Target, arsenate reductase (glutaredoxin) from the FCB group: MIKIYHNSRCGKSRECLAFLEDSGKEFEVIKYLENVPTLNELKSIIEKLNIKPIELVRQKEKIWIENFKNKTMSEDEIIQAMISSPILIERPIIVNGNKAVIARPLENALTIL

Starting antibody Fv, numbered sequentially along each chain: VH: EVQLQQSGAELARPGASVKLSCKASGYTFTRYVMQWVKQRPGQGLEWIGAIIPGFGITRYIQNFKGKATLTADKSSSTAYMQLSSLASEDSAVYYCARRPSTTTRVRKDYWGQGTSVTVSS VL: DIVMTQSPASLSMAIGEKVTIRCITSTDDDLTINWYQQKPGEPPKLLISETSTRVPGVPSRFSSSGYGTDFVFTIENMLSEDVADYYCLQDDLLPGTFGGGTKLEIK

In silico complex, binder last:
């Protein structure tokens, strides 16, 4: 089951959703701002993305700059920051089985679909 | 070395159609967005549309819907643009270009040499 | 379709002066934009991608920044070889859109 972690206020996220609709593939939409991932779910996503947690953070957000930038943080603290403030999570994320990508740009999805 | 080789100049009559080609080499054709751009003499650049060859999915600027049709042949690594119902305003140079990829460490774009289309009455 | 409003349409500058070109997007969708240089008879050449990343080999006198809807391209210390047409492009979201262009000339 393909999952898209979606924010409807994000143009890239809307583009990715439209692409999945055009593809004819079966998928599930996760509105992660309303249904915040659990700690374990976000850790699993990060493992599938094969990145460090900091690489999933939208570091230009005011919340990040004001509250977390320039602090020494463990990976778990970074993940918890994203759970506490889910706007910090980069989007869209596509998960397909044991693989995931951040579809920025959209063609990154070709690597897992 | 990445190359985009475009087909030769076209001379067409009003109301006809032409099909322009853009042959890609030196990279994985299906993994990148191919864009098409129009430039009339002495005018600016107009983005027409794009195709994602790996998915066969196209996107067009509204003004070019119904005018341009983008296709791709994965086996020959060639992108095509058909222009229909040609009129004098379609006389221009048409470029294909690969969209710069943020997933590569080399931030380079690649453009074809351009194909001149002349529509004469 | 996203509209890219580029200004000015033309600009005459003396050698050594600072060139400033702006693009304003019609939406605040966390877009990145690209800047292209085009000389007569040539295809456009990418100078800056992802709003602020210079392409390798592009001189440091070229820079760009922006946030939200407002993007600025700058040439510090204009040289005669900088005479060209300049375009912003958003192709971050498909379909893409060029700005109207800026013709840069020596005063």
């Amino acid at each position: 089951m393909i999952k898209i972690y979606h924010n409807s206020r994000c143009g890239k996220s809307r583009e990715c959703l439209a692409f999945l609709e055009d593809s004819g593939k079966e998928f599930e939409v996760i509105k992660y701002l309303e249904n915040v991932p659990t700690l374990n779910e976000l850790k699993s996503i990060i493992e599938k993305l094969n990145i460090k947690p900091i690489e999933l953070v939208r570091q230009k957000e005011k919340i990040w700059i004001e509250n977390f930038k320039n602090k020494t943080m463990s990976e778990d603290e970074i993940i918890q920051a994203m759970i506490s403030s889910p706007i910090l999570i980069e989007r869209p994320i596509i998960v397909n089985g044991n693989k995931a990508v951040i579809a920025r740009p959209l063609e990154n999805a070709l690597t897992i679909l | 070395e990445v190359q985009l080789q475009q087909s030769g100049a076209e001379l067409a009559r009003p109301g006809a159609s032409v099909k322009l080609s853009c042959k890609a080499s030196g990279y994985t054709f299906t993994r990148y967005v191919m864009q098409w751009v129009k430039q009339r003499p002495g005018q600016g650049l107009e983005w027409i549309g794009a195709i994602i060859p790996g998915f066969g999915i196209t996107r067009y600027i509204q003004n070019f819907k119904g005018k341009a049709t983008l296709t791709a042949d994965k086996s020959s690594s060639t992108a095509y643009m058909q222009l229909s119902s040609l009129a004098s305003e379609d006389s221009a140079v048409y470029y294909c270009a690969r969209r710069p990829s943020t997933t590569t460490r080399v931030r380079k774009d690649y453009w074809g040499q351009g194909t001149s289309v002349t529509v004469s009455s | 379709d996203i509209v890219m409003t580029q200004s000015p349409a033309s600009l005459s500058m003396a050698i050594g002066e600072k060139v400033t070109i702006r693009c304003i997007t019609s939406t605040d969708d966390d877009l990145t934009i690209n800047w292209y240089q085009q000389k007569p008879g040539e295809p456009p050449k990418l100078l800056i991608s992802e709003t602020s990343t210079r392409v390798p080999g592009v001189p440091s006198r070229f820079s760009s920044s922006g946030y939200g809807t407002d993007f600025v391209f700058t040439i510090e210390n204009m040289l005669s070889e900088d005479v060209a047409d300049y375009y912003c492009l958003q192709d971050d979201l498909l379909p893409g859109t060029f700005g109207g262009g800026t013709k840069l000339e020596i005063k």

All structures and binding outcomes here are computer predictions, and none has been measured.

Q: Heavy Thr103, in CDR-H3, grazes the target's Pro105 and Asn108. Categorise p.Thr103Gly: is it predicted to be affinity-enhancing, affinity-reducing or affinity-neutral?

A: Affinity-neutral, as modelled. Glycine makes no lasting target contact, so the threonine side chain probably contributes little. The starting design remains the current lead.

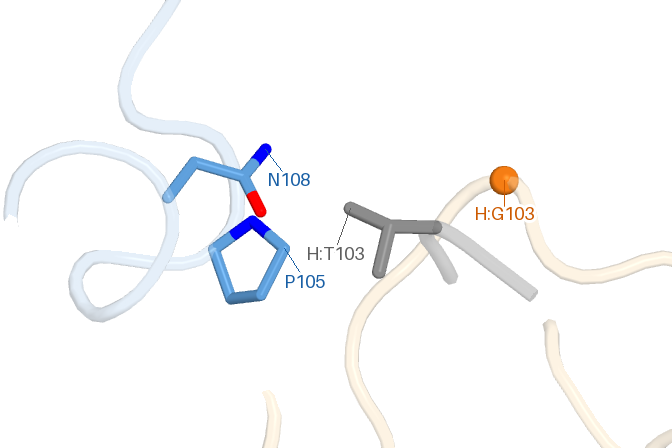
Heavy p.Thr103Gly beside target Pro105 and Asn108, with the old side chain gray, the new residue orange and the target's residues blue. In every panel, a dashed line is a polar contact in that particular model; only those that persist from model to model count as bonds in the text.

Q: Heavy Val33 brushes target Glu107, heavy Arg99 forms a salt bridge with it, and light Leu93 packs against target Gly11, Lys12 and Glu15. Does heavy p.Val33Arg + heavy p.Arg99Val + light p.Leu93His hurt predicted binding?

A: Yes, it does, and the lead stands. Arg33 takes over the Glu107 salt bridge, while His93 keeps only Gly11. Light Asp30 also loses its bridge to target Arg104. Relocating the positive charge may not make up for these losses, but the mutations cannot be judged separately.

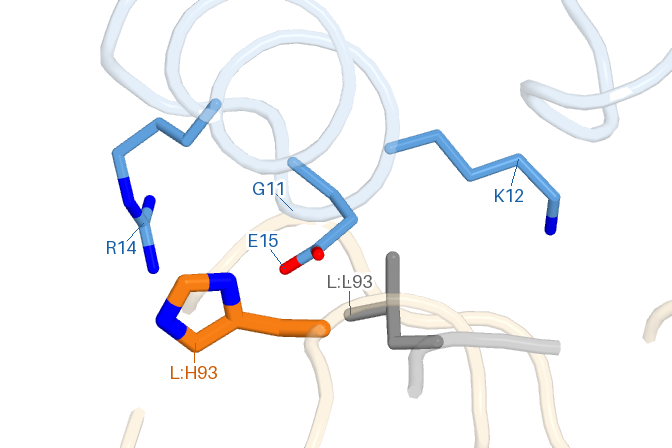
Light p.Leu93His with target Gly11, Lys12, Arg14 and Glu15.

Q: Heavy Ile57, in CDR-H2, rests against target Phe19 and Asp22. Does p.Ile57Val compromise modelled binding relative to the current lead?

A: No, it roughly matches the lead, which is retained. Valine reaches the same residues, suggesting that isoleucine's extra carbon is dispensable on this helix face.

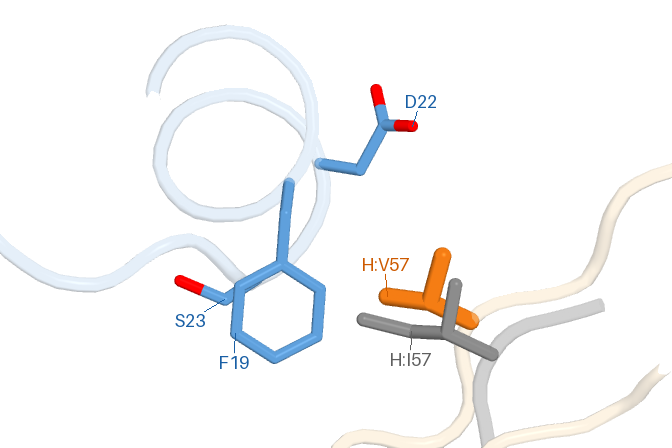
Heavy p.Ile57Val with target Phe19, Asp22 and Ser23.

Q: Heavy Phe55, also in CDR-H2, lies on a hydrophobic patch formed by target Phe19, Leu110 and Leu113. Explain what p.Phe55Trp does to predicted binding.

A: It leaves it essentially unchanged, and is not adopted. Tryptophan covers the same residues, so the patch seems to accept a larger aromatic ring without rewarding it.

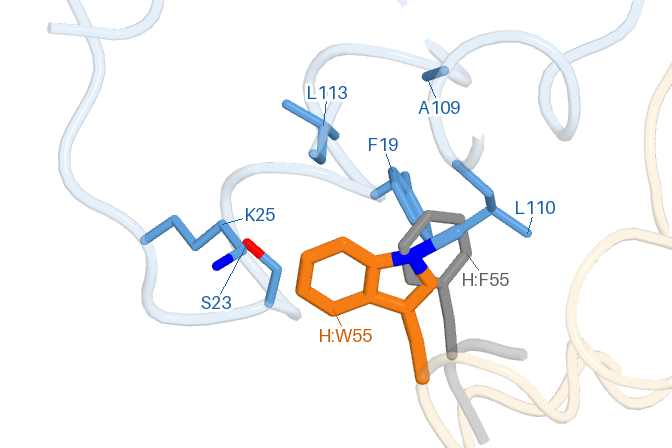
Heavy p.Phe55Trp with target Phe19, Leu110, Leu113 and their neighbours.

Q: Light Leu93, in CDR-L3, contacts Gly11, Lys12 and Glu15 on a target helix. How would you categorise the predicted effect of p.Leu93Val?

A: Affinity-enhancing, and this candidate becomes the current lead. Valine itself touches only Gly11. Elsewhere, heavy Val33 gains a backbone hydrogen bond to target Glu107, heavy Arg99 gains a salt bridge to Glu15, and heavy Phe55 trades Leu113 for Ser23, although light Asp29 gives up a hydrogen bond to Gly11. The shorter side chain may let this version of the antibody settle into a better fit on the heavy side.

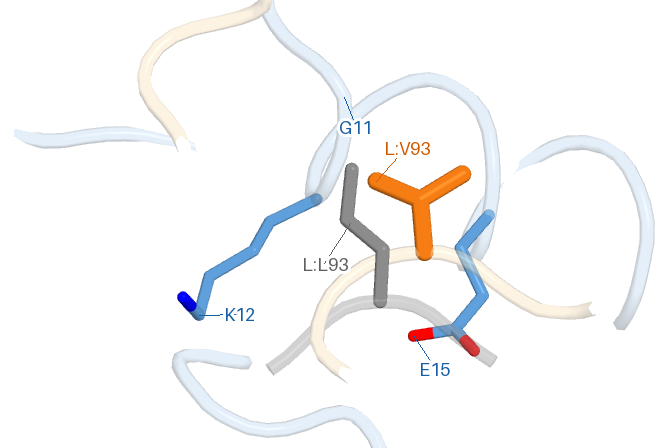
Light p.Leu93Val with target Gly11, Lys12 and Glu15.

Q: Light Asp29, in CDR-L1, packs against target Arg14 and forms a salt bridge with it, while its backbone hydrogen-bonds to that of Gly11. Does p.Asp29Ser hurt computed binding?

A: Yes, severely, so aspartate stays. Serine preserves the backbone bond but loses Arg14 altogether. A short, neutral side chain cannot balance the arginine's charge, which is the likely cause.

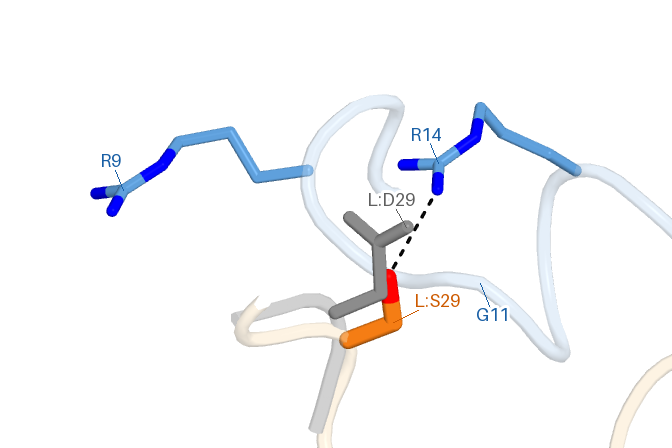
Light p.Asp29Ser with target Arg9, Gly11 and Arg14.

Q: Light Leu94, in CDR-L3, makes only glancing contact with target Glu15 in the current lead. Does p.Leu94Asp compromise predicted binding?

A: Yes, by a wide margin, and it is discarded. The complex can no longer be placed reliably, so there are no new contacts to interpret. Repulsion between the new carboxylate and Glu15 is a plausible explanation.

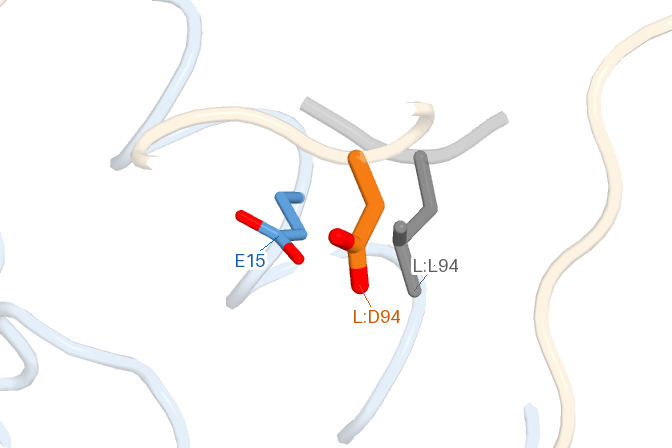
Light p.Leu94Asp with target Glu15.

Q: Heavy Ser101, in CDR-H3, just reaches Pro105 in a target loop. Explain what p.Ser101Thr does to modelled binding.

A: It enhances it, giving a new lead. Threonine packs against both Pro105 and Glu107, and its added methyl group probably fills space that serine leaves empty. Further away, light Thr32 gains a hydrogen bond to target Lys12, while heavy Ile57 slips off Ser23.

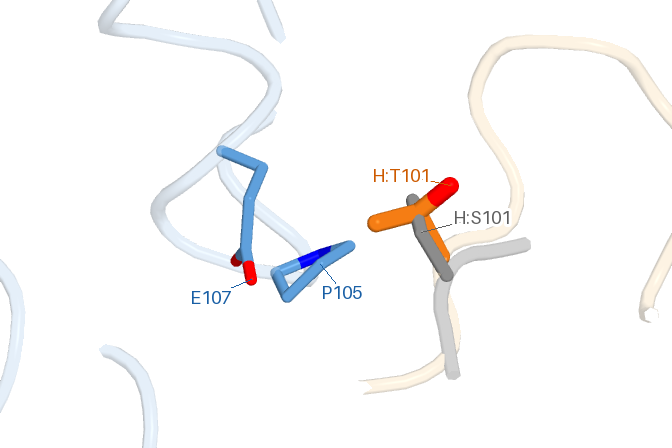
Heavy p.Ser101Thr with target Pro105 and Glu107.

Q: Light Thr32, in CDR-L1, hydrogen-bonds to target Lys12. Categorise p.Thr32Val by its predicted effect on affinity.

A: Affinity-reducing, so threonine is kept. Valine has a similar shape but no hydroxyl, and hardly meets Lys12. Light Glu50 also loses its salt bridge to that lysine, and light Asp29 loosens from Gly11 and Arg14. Light Asp30 gains a bridge to target Arg104, but this apparently cannot replace the polar partners around Lys12.

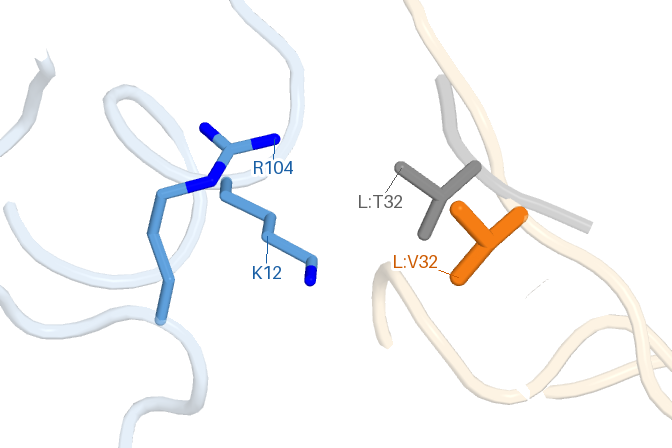
Light p.Thr32Val with target Lys12 and Arg104.

Q: In heavy CDR-H3, Thr101 packs against target Pro105 and Glu107, while Thr103 and Thr104 have no stable target contact. Does p.Thr101Ser + p.Thr103Ser + p.Thr104Glu hurt predicted binding?

A: Yes, greatly, and the lead is unchanged. Ser101 only skims Pro105, Ser103 skims Asn108, and Glu104 finds no partner. Heavy Val33 loses its backbone bond to Glu107, and heavy Phe55 shifts from Ser23 and Lys25 to Leu113. Undoing the useful threonine at 101 probably contributes, though the other mutations may share the cost.

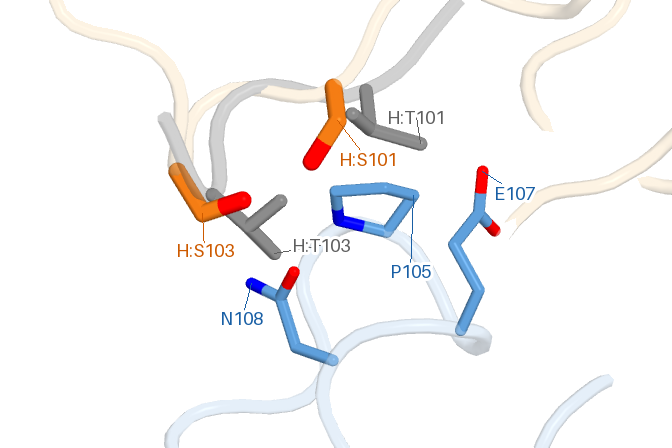
Heavy p.Thr101Ser + p.Thr103Ser with target Pro105, Glu107 and Asn108.

Q: Heavy Arg31 lies against target Thr111, heavy Ile57 against Phe19 and Asp22, and light Asp30 forms salt bridges with target Arg58 and Arg91. Does heavy p.Arg31Asn + heavy p.Ile57Leu + light p.Asp30Ser compromise modelled binding relative to the current lead?

A: Yes, badly, and none is carried forward. No dependable binding arrangement emerges. Removing an acid from between target arginines is a reasonable suspect, but the shorter residue at 31 or the different branching at 57 could also matter.

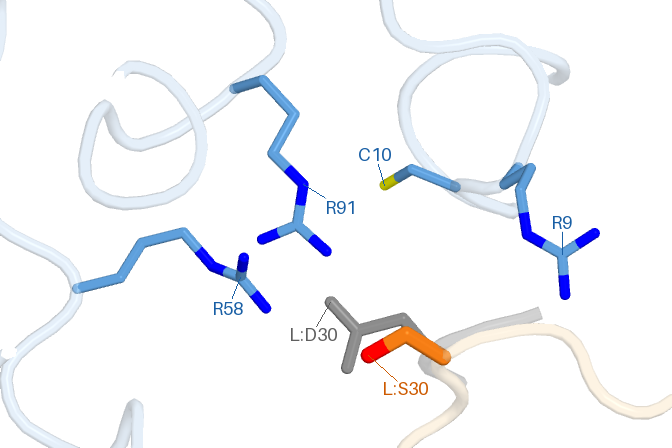
Light p.Asp30Ser with target Arg9, Cys10, Arg58 and Arg91.

Q: Light Val93 touches only target Gly11. Explain what p.Val93Leu, which restores the starting residue, does to predicted binding.

A: It impairs it sharply, so the lead keeps valine. Leucine regains Lys12 and Glu15, and light Asp30 bridges to target Arg104. However, heavy Val33 loses its backbone bond to Glu107, and heavy Phe55 leaves Ser23 and Lys25. With this heavy chain, extra local packing seems to come at the expense of the fit elsewhere.

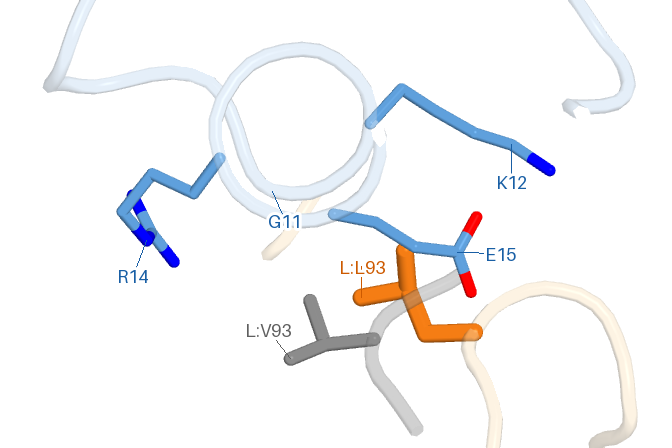
Light p.Val93Leu with target Gly11, Lys12, Arg14 and Glu15.

Q: Light Asp92, in CDR-L3, packs against target Lys12 and forms a salt bridge with it. Is p.Asp92Ile predicted to be affinity-enhancing, affinity-reducing or affinity-neutral?

A: Affinity-reducing, and the lead stands. Isoleucine still packs against the lysine but cannot pair with its charge. Light Thr32 loses its hydrogen bond to Lys12, and light Asp30 its bridge to target Arg58. Hydrophobic contact again appears a poor substitute for a polar partner here.

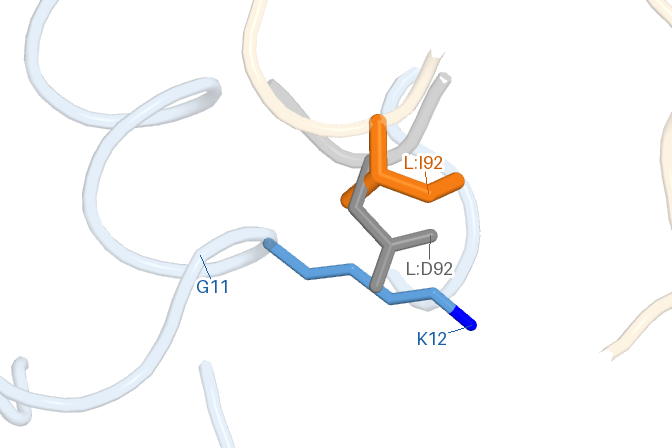
Light p.Asp92Ile with target Gly11 and Lys12.

Q: In heavy CDR-H1, Tyr32 and Val33 both pack against target Glu107, and Val33 adds a backbone hydrogen bond. Light Val93 sits on Gly11. Does heavy p.Tyr32His + heavy p.Val33Ile + light p.Val93Leu hurt computed binding?

A: No, it helps, and this candidate takes over as lead. His32 lightly touches Glu107 and Leu110, Ile33 packs against Glu107 without the hydrogen bond, and Leu93 spans Gly11, Lys12 and Glu15. Heavy Ile57 regains Ser23, light Asp30 swaps target Arg58 for Arg104, and light Asp29 loses its Gly11 backbone bond and Arg14 packing.

Since leucine alone is strongly unfavourable in the same lead, the heavy mutations, one or both, appear to change which residue suits light 93. The contacts do not make clear how.

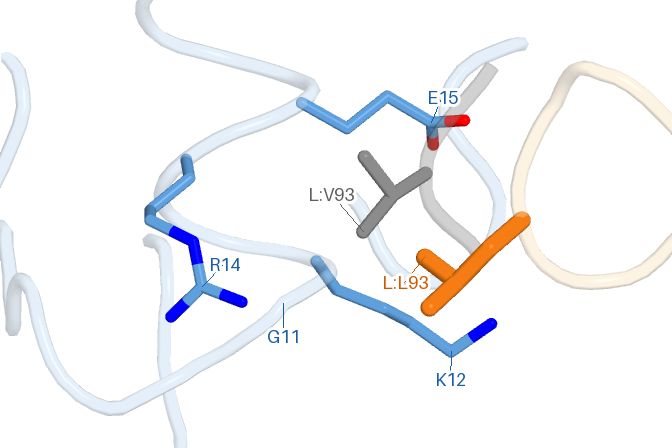
Light p.Val93Leu with target Gly11, Lys12, Arg14 and Glu15.

Q: Heavy Arg105, light Ser52 and light Asp91 all lack persistent contact with the target. Does heavy p.Arg105Ser + light p.Ser52Thr + light p.Asp91Asn compromise predicted binding?

A: No, it about equals the current lead, which stays in place. The replacements do not engage the target either, which probably explains why removing these charges matters so little.

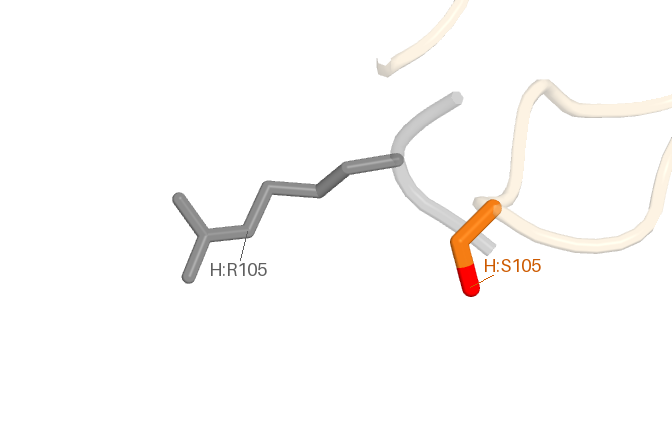
Heavy p.Arg105Ser, with the old binder laid onto the new pose and no target residue near enough to draw.

Q: In heavy CDR-H2, Phe55 packs against target Phe19, Ser23, Lys25 and Leu110, Ile57 against Phe19, Asp22 and Ser23, and Arg59 forms a salt bridge with Asp22. Explain what p.Phe55Leu + p.Ile57Tyr + p.Arg59Glu does to modelled binding.

A: It impairs it drastically and is rejected. The antibody docks differently, with Leu55 on target Val29 and Lys31, Tyr57 on Ser8 and Arg9, and Glu59 grazing Arg9. Reversing the charge opposite Asp22 while reshaping the residues over Phe19 probably undermines the original site, although no single mutation can be blamed.

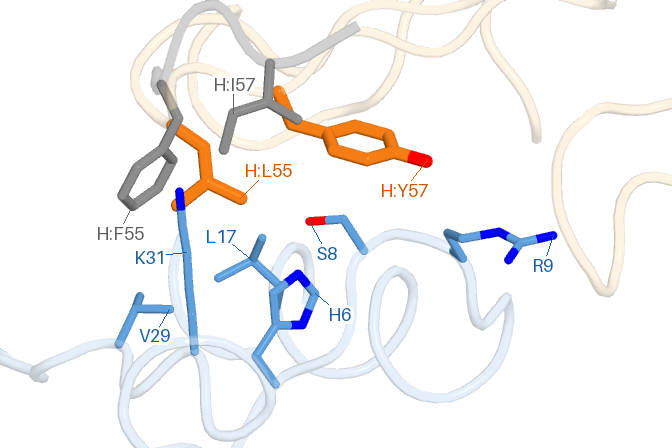
Heavy p.Phe55Leu + p.Ile57Tyr near target Ser8, Arg9, Val29 and Lys31, with the old binder laid onto the new pose.

Q: Heavy Thr104, in CDR-H3, holds no consistent contact with the target. Categorise the predicted effect of p.Thr104Glu on its own.

A: Affinity-neutral, and it is not adopted. Glutamate also stays clear of the target. This suggests that it is not the main problem in the earlier combination with p.Thr101Ser + p.Thr103Ser, although the lead differs between those comparisons.

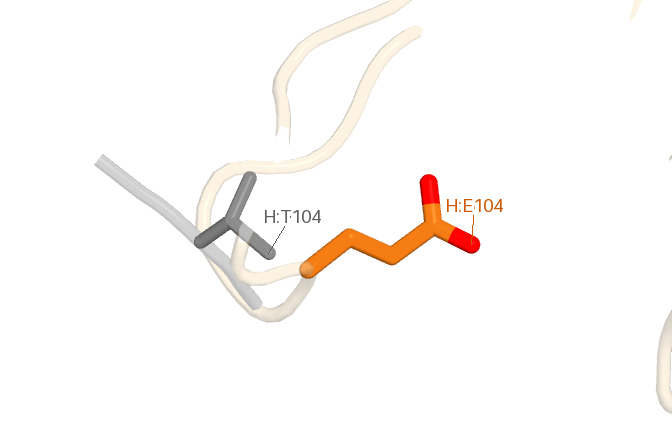
Heavy p.Thr104Glu, with no target residue near enough to draw.

The best candidate overall carries heavy p.Tyr32His + p.Val33Ile + p.Ser101Thr, with the light chain back at its starting sequence. It is predicted to bind far better than the starting design, with a confidently modelled interface.

Its sequence is: VH: EVQLQQSGAELARPGASVKLSCKASGYTFTRHIMQWVKQRPGQGLEWIGAIIPGFGITRYIQNFKGKATLTADKSSSTAYMQLSSLASEDSAVYYCARRPTTTTRVRKDYWGQGTSVTVSS VL: DIVMTQSPASLSMAIGEKVTIRCITSTDDDLTINWYQQKPGEPPKLLISETSTRVPGVPSRFSSSGYGTDFVFTIENMLSEDVADYYCLQDDLLPGTFGGGTKLEIK

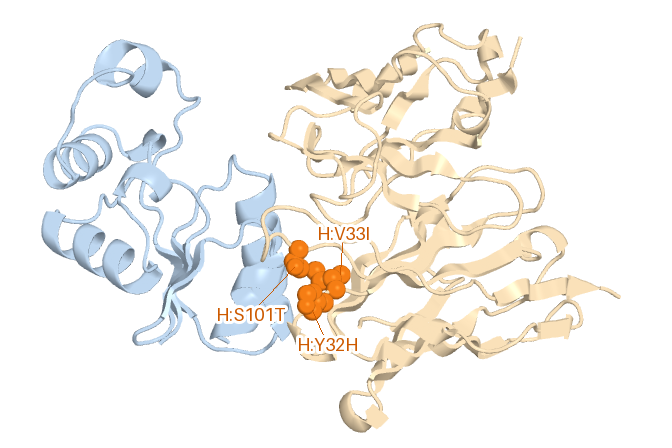
The final complex, with the target pale blue, the binder pale orange and the side chains that differ from the start as orange spheres.

For this target, the predictions favour hydrophobic packing surrounded by matched charges. Heavy Ile52, Phe55 and Ile57 cover the patch around target Phe19 and Leu110, with tryptophan tolerated at 55 and valine at 57. Heavy Arg31 meets Leu110 and Thr111, and heavy Arg59 pairs with Asp22. Target Glu107 is well served by a positive charge at heavy 99 and by branched side chains, heavy Ile33 and Thr101, packed against it.

On the light chain, they favour acids facing the target's basic residues: Asp92 for Lys12, Asp30 for Arg104, and Asp29 near Arg14, though that last pairing is not among the final design's main contacts. A hydroxyl is preferred at light 32. Light Leu94 offers a backbone hydrogen bond to Glu15, and light 93 suits valine or leucine depending on heavy 32 and 33.

The models argue against putting an acid beside Glu15, stripping polar partners from Lys12 or Arg14, and overhauling the CDR-H2 contact residues together. The substitutions tried at heavy 103 to 105, light 52 and light 91 offer no predicted gain.